# Editing a minibinder against bat CEACAM1

The binder covers a patch of strands and loops on carcinoembryonic antigen-related cell adhesion molecule 1 (CEACAM1) from Microchiroptera, where nonpolar and aromatic side chains lie among arginines and lysines.

Target sequence: MESLSAPVGRGPVPWNWLLLAVSLLNFWSLPTTAQLAIVSTNATEGQDVILRIRNKPPNVRGFMWYRGEEANYKHNIARLGMLQGHRPGPEHSGREQINFDGSLLIKNVTVKDTGIYTIVVYLPDSKKEIGFGRLNVYGE

Starting minibinder, 90 residues: QSELSDKEYQLKTLKEMPKDFVEDLAELFNNGASLEKLKEKLDEAIDEFEEKLDEIDEDDDEDDELNKIFNEFIDKAWEVYDSIFDKLSQ

Predicted complex (target, then binder):
Amino acid sequence: MESLSAPVGRGPVPWNWLLLAVSLLNFWSLPTTAQLAIVSTNATEGQDVILRIRNKPPNVRGFMWYRGEEANYKHNIARLGMLQGHRPGPEHSGREQINFDGSLLIKNVTVKDTGIYTIVVYLPDSKKEIGFGRLNVYGE
Amino acid sequence: QSELSDKEYQLKTLKEMPKDFVEDLAELFNNGASLEKLKEKLDEAIDEFEEKLDEIDEDDDEDDELNKIFNEFIDKAWEVYDSIFDKLSQ
């Protein structure tokens, strides 16, 4: 097997072999596409909490936030769209607001706010991504 | 029974709304409606859809079907909003 390089610099190795080796190493080292998620968050009753998004894709057209482990219409908290603006859903309690970056503000949290949350992010070309995360609210 | 008939009618109406909504928007577009008018009609369609969802009883045996219908409708609505956004951005 040929050496990948000369010491210090780029020696007279076959460039095709070096490019192949780098490509194979990059293939194994390349991260898979990172999945949309909600950052798990802990809070104490009475605090205002922001549930943040990890791995948000570019060019988002809108956000839909849900209470629970799925996109269930009865548990839609709110939605925010580039054209629609902010609209509450059936689970909206008056304490929630979606920020322009897609994060969810929940004011004056209580232990009842503990649980799994779901976000759906709508993208151009009829694409969407779904992510999950947990909020834990402790009573002291 | 009357209540079962009413619920079946409500579900049928909800299942047909996505198609009816698309047809109404296509007609408006073909008649030269502005993008702002199309957006207004889309907003109204979503409001009507959500109102009809709220009218349905809390019988748990229909929840999965209702959620499927909602997700199909809301996904189509986002598709139309995206198309309007793209045209307004040009």

Every structure and outcome here is computed, not measured. Each round edits the running best, initially the starting binder.

## Round 1: tryptophan 78 to phenylalanine

Problem: Is this variant predicted to bind more tightly or more loosely than the running best?

Solution: More loosely. On helix 3, Trp78 lies against target Gly62, Met64, Gly81, Gln84 and Tyr122. Phenylalanine reaches target Arg61 but loses Met64, Gly81 and Gln84, suggesting that the smaller ring underfills the site.

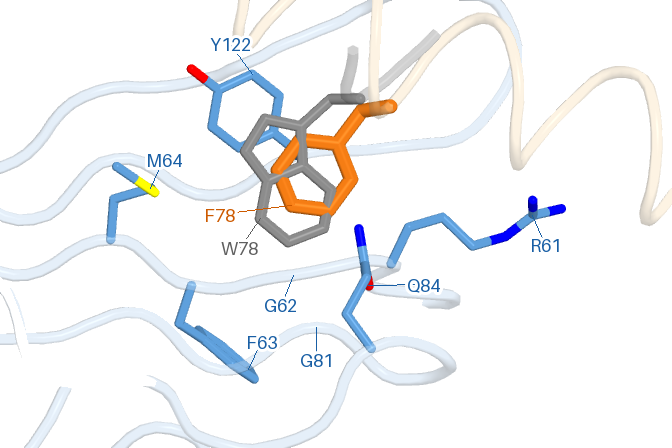
Tryptophan 78 (old, gray) to phenylalanine (new, orange), with target residues in blue, including Gly62, Met64 and Tyr122. Dashes in these pictures mark polar contacts in a single prediction; the text goes by what most predictions agree on, which may be fewer bonds.

## Round 2: tryptophan 78 to leucine

Problem: Is this edit good or bad news for predicted binding?

Solution: Very bad news. Leucine keeps only target Tyr122, and binder Ile74 loses target Met64. A broad aromatic face apparently covers these strands better than a branched side chain.

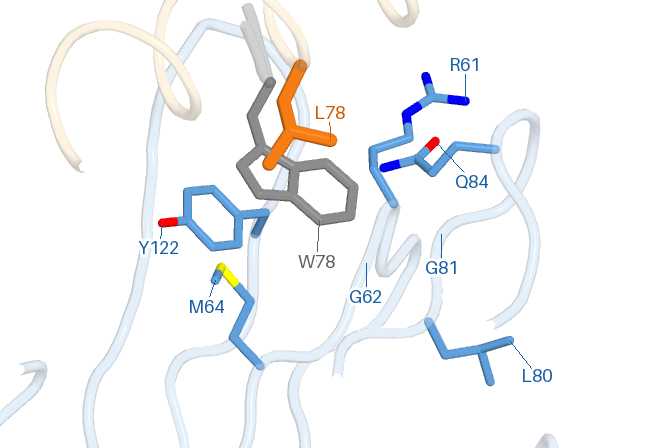
Tryptophan 78 to leucine, with target Gly62, Met64 and Tyr122.

## Round 3: isoleucine 74 to aspartate

Problem: Does this variant lose, keep or gain predicted affinity?

Solution: It loses predicted affinity. This helix 3 position trades packing against target Met64 for a salt bridge to Arg79 and a hydrogen bond to Tyr122, while binder Asp75 loses its own bond to that tyrosine. The new pairings probably cannot repay stripping water from a carboxylate.

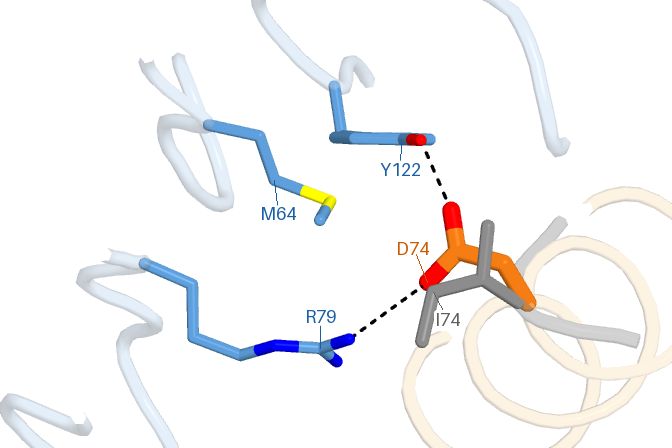
Isoleucine 74 to aspartate, with target Met64, Arg79 and Tyr122.

## Round 4: alanine 26 to glutamate, tryptophan 78 to phenylalanine, tyrosine 81 to glutamate

Problem: Is modelled binding tighter or looser with these edits?

Solution: Tighter, and all three carry forward into the running best. On helix 3, Tyr81 rests against target Leu83 and Gln84. Glu81 keeps that packing and adds hydrogen bonds to the target's Gln84 side chain and the backbone of Met82, Leu83 and Gln84. Backbone amides suit a carboxylate well.

Phe78 now reaches target Met64 and Gln84, while position 26, on helix 1, has no lasting contact before or after. Since phenylalanine alone does worse, Glu81 is the likeliest cause, though no variant isolates it.

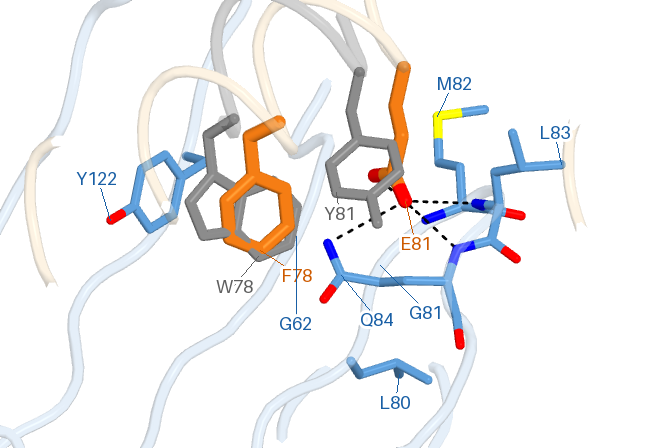
Tryptophan 78 to phenylalanine and tyrosine 81 to glutamate, with target Met82, Leu83, Gln84 and Tyr122.

## Round 5: aspartate 43 to glutamate

Problem: Is this good or bad news for modelled binding?

Solution: Bad news. Asp43, on helix 2, forms a salt bridge with target Arg87, whereas glutamate only grazes Leu83, Gln84 and Arg87. With charge unchanged, the extra length probably misplaces the carboxylate.

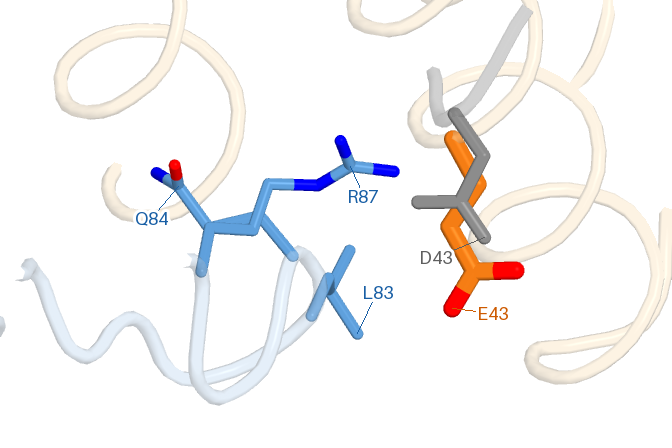
Aspartate 43 to glutamate, with target Leu83, Gln84 and Arg87.

## Round 6: glutamate 58 to aspartate

Problem: Does predicted affinity fall, hold or rise?

Solution: It roughly holds, and Glu58 stays. This loop position loses its hydrogen bond to target Tyr73 but keeps its salt bridge to Lys74, so the hydrogen bond seems dispensable.

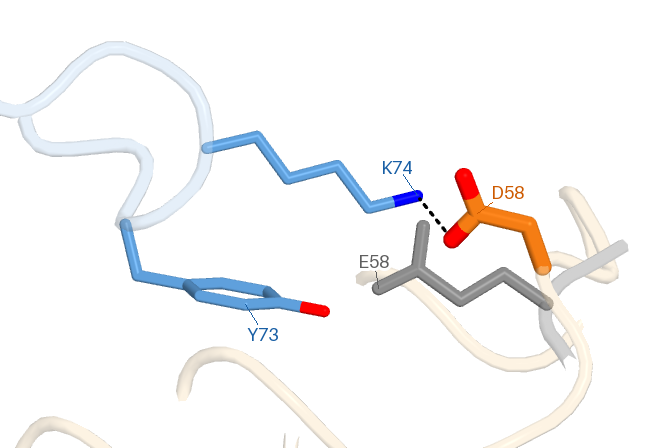
Glutamate 58 to aspartate, with target Tyr73 and Lys74.

## Round 7: leucine 38 to aspartate

Problem: Is a tighter or a looser binder expected?

Solution: A far looser one. Leu38, on helix 2, only brushes target Leu83, and aspartate makes no stable contact. Binder Lys39 and Leu42 lose packing against target Leu83 and Gln84, respectively. Direct contact hardly explains so large an effect, so the charge may disturb the binder's own helix packing.

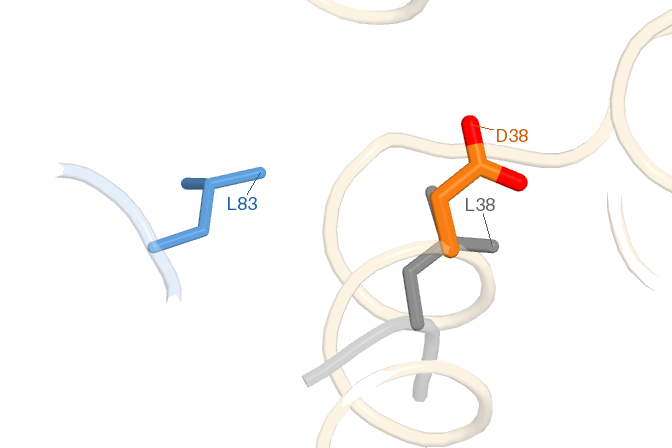
Leucine 38 to aspartate, with target Leu83.

## Round 8: isoleucine 46 to valine, leucine 53 to methionine, leucine 66 to phenylalanine

Problem: Are these edits good or bad news for computed binding?

Solution: Bad news. On helix 2, Val46 keeps target Arg87 but loses Gln84, and Met53 preserves contact with target Tyr73. On helix 3, Phe66 loses that tyrosine. Reduced packing is a plausible cause, but the edits cannot be separated.

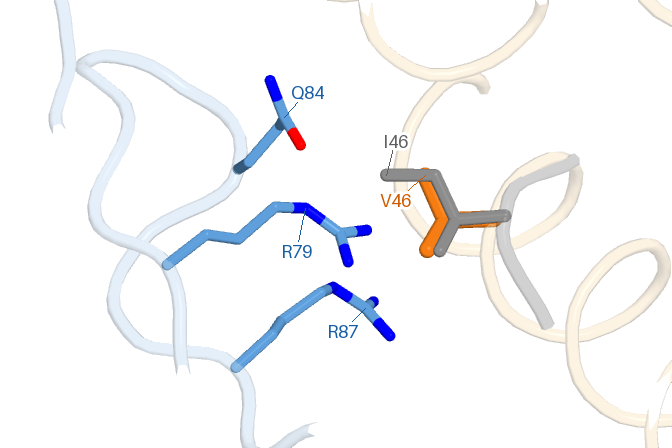
Isoleucine 46 to valine, with target Arg79, Gln84 and Arg87.

## Round 9: aspartate 63 to valine

Problem: Is computed affinity lost, preserved or gained?

Solution: Roughly preserved, and Asp63 stays. Valine on helix 3 gives up a salt bridge to target Lys74 and merely skims Asn72 and Tyr73. Binder Glu58 now packs against that lysine, perhaps compensating.

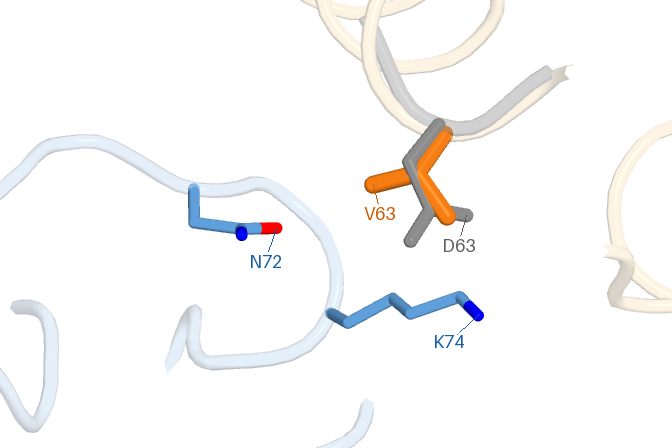
Aspartate 63 to valine, with target Asn72 and Lys74.

## Round 10: isoleucine 46 to lysine, phenylalanine 70 to valine, aspartate 75 to methionine

Problem: Does predicted binding tighten or loosen?

Solution: It loosens greatly. Lys46 retains packing but brings positive charge near target Arg79. On helix 3, Val70 loses target Met64, and Met75 sacrifices the salt bridge to target Lys128 and the hydrogen bond to Tyr122. Poorer charge matching may be responsible, though no edit is tested alone.

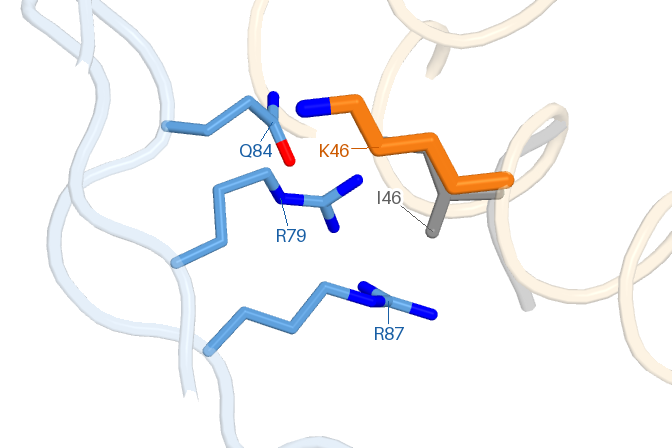
Isoleucine 46 to lysine, with target Arg79, Gln84 and Arg87.

## Round 11: aspartate 47 to tryptophan, aspartate 63 to glutamine, glutamate 81 to serine

Problem: Is this combination good or bad news for predicted binding?

Solution: Very bad news. Trp47, on helix 2, and Gln63 forfeit salt bridges to target Arg87 and Lys74, respectively. Ser81 still hydrogen-bonds to target Gln84 but loses the backbone bonds, presumably being too short. Since position 63 tolerates valine, suspicion falls on the other two edits.

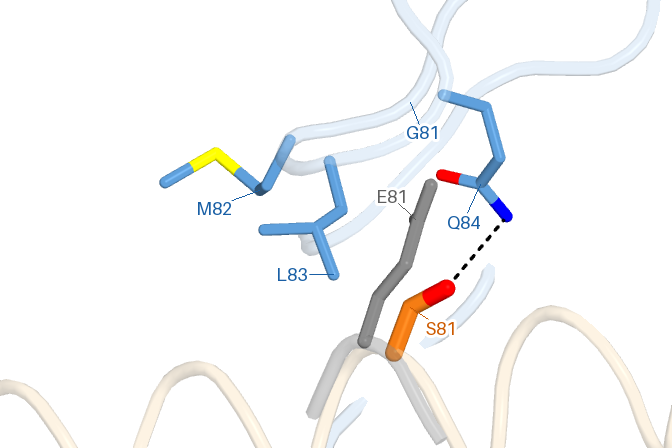
Glutamate 81 to serine, with target Gly81, Met82, Leu83 and Gln84.

## Round 12: leucine 66 to glutamate, phenylalanine 85 to glutamate, aspartate 86 to glycine

Problem: Does this helix 3 variant lose, keep or gain modelled affinity?

Solution: It loses modelled affinity. Glu66 adds a hydrogen bond to its packing against target Tyr73. Glu85 keeps target Met82 and takes over the Arg61 salt bridge that binder position 86 surrenders. These contacts do not explain the decline, although glycine may weaken the helix.

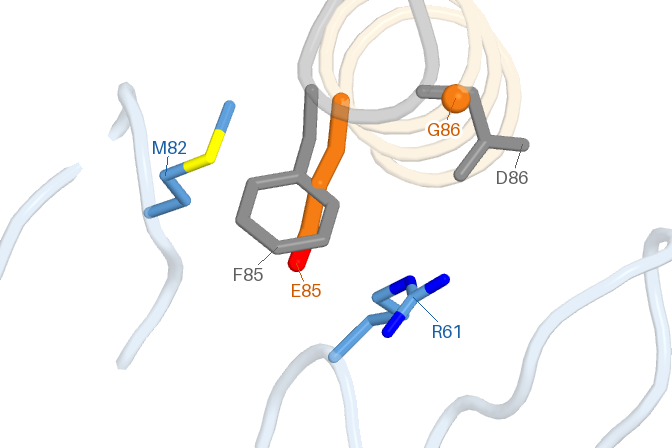
Phenylalanine 85 to glutamate and aspartate 86 to glycine, with target Arg61 and Met82.

## Round 13: isoleucine 46 to tyrosine

Problem: Is computed binding tighter or looser than for the running best?

Solution: Neither; it is about the same, and Ile46 stays. Tyrosine keeps target Gln84 and Arg87, adding a hydrogen bond to Gln84 and packing against Arg79. The site evidently has room for a ring, but extra contacts bring no clear benefit.

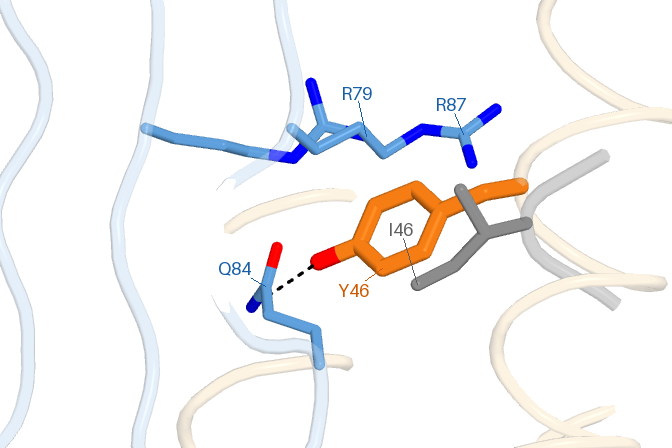
Isoleucine 46 to tyrosine, with target Arg79, Gln84 and Arg87.

## Round 14: isoleucine 84 to arginine

Problem: Is this good or bad news for expected binding?

Solution: Bad news. Binder Ile84, on helix 3, lightly touches target Leu83, while arginine finds no steady partner. Contacts explain little here, but added positive charge may suit this basic surface poorly.

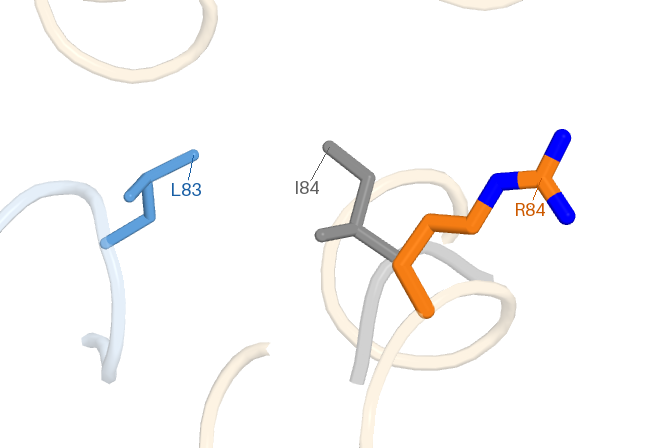
Isoleucine 84 to arginine, with target Leu83.

## Round 15: aspartate 43 to glutamate, glutamate 81 to glutamine, aspartate 86 to asparagine

Problem: Does predicted affinity fall, hold or rise?

Solution: It falls. Glu43 and Asn86 lose salt bridges to target Arg87 and Arg61, respectively, while Gln81 retains hydrogen bonds to the target loop. Glu43 already does worse alone, so this cannot establish that position 81 needs a charge.

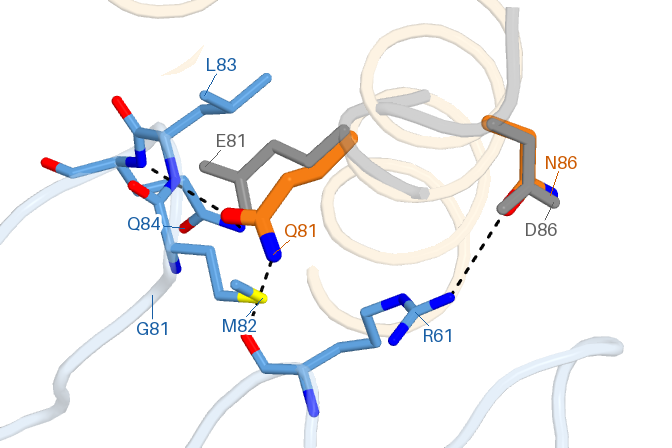
Glutamate 81 to glutamine and aspartate 86 to asparagine, with target Arg61, Met82, Leu83 and Gln84.

## Round 16: phenylalanine 70 to serine

Problem: Is this variant predicted to be a tighter or a looser binder?

Solution: Tighter, and it becomes the running best. Serine keeps target Tyr73 but loses Met64. Meanwhile, binder Asn71 regains a hydrogen bond to the target's Ala71 backbone, and binder Asp75 and Glu81 gain packing against target Tyr122 and Met82, respectively. A small polar residue may let helix 3 settle better. Valine's effect in round 10 is obscured by its companion edits.

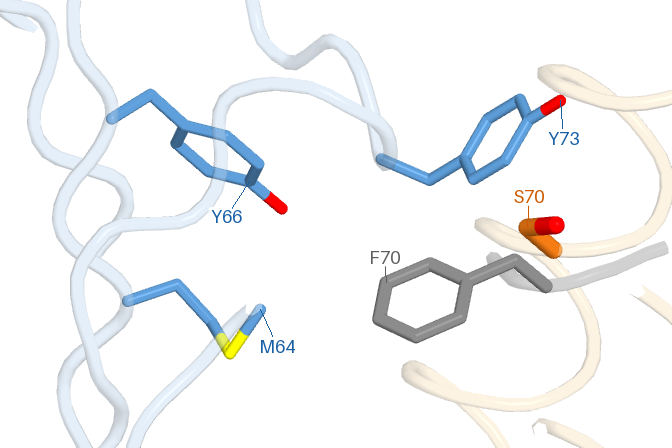
Phenylalanine 70 to serine, with target Met64, Tyr66 and Tyr73.

## What this target wants from a binder

The overall best combines alanine 26 to glutamate, phenylalanine 70 to serine, tryptophan 78 to phenylalanine and tyrosine 81 to glutamate. It is predicted to bind far better than the start, with a confidently modelled interface.

Final sequence: QSELSDKEYQLKTLKEMPKDFVEDLEELFNNGASLEKLKEKLDEAIDEFEEKLDEIDEDDDEDDELNKISNEFIDKAFEVEDSIFDKLSQ

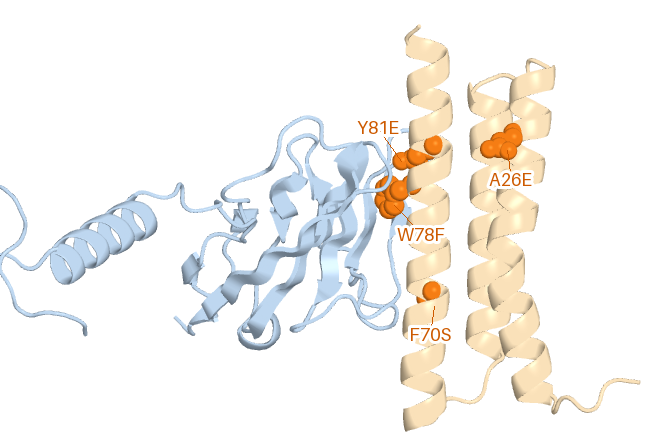
The final complex, with the target pale blue, the binder pale orange and side chains that differ from the start as orange spheres.

On helix 3, the predictions favor an aromatic ring at 78 against target Gly62, Met64 and Tyr122, nonpolar isoleucine at 74 against target Met64, and serine over phenylalanine at 70. They also appear to favor a long hydrogen-bond acceptor at 81, such as glutamate, reaching the target backbone from Met82 to Gln84.

Around this center, the favored design pairs acids with bases: binder Asp43, Asp47 and Glu50 with target Arg87, binder Asp75 with target Lys128, and binder Asp82 and Asp86 with target Arg61. The binder tolerates tyrosine at 46, aspartate at 58 and valine at 63.

The predictions argue against leucine at 78, aspartate at 38 or 74, glutamate at 43 and arginine at 84. Less certainly, because those edits come in groups, they discourage shortening the side chain at 81 or placing positive charge beside target Arg79.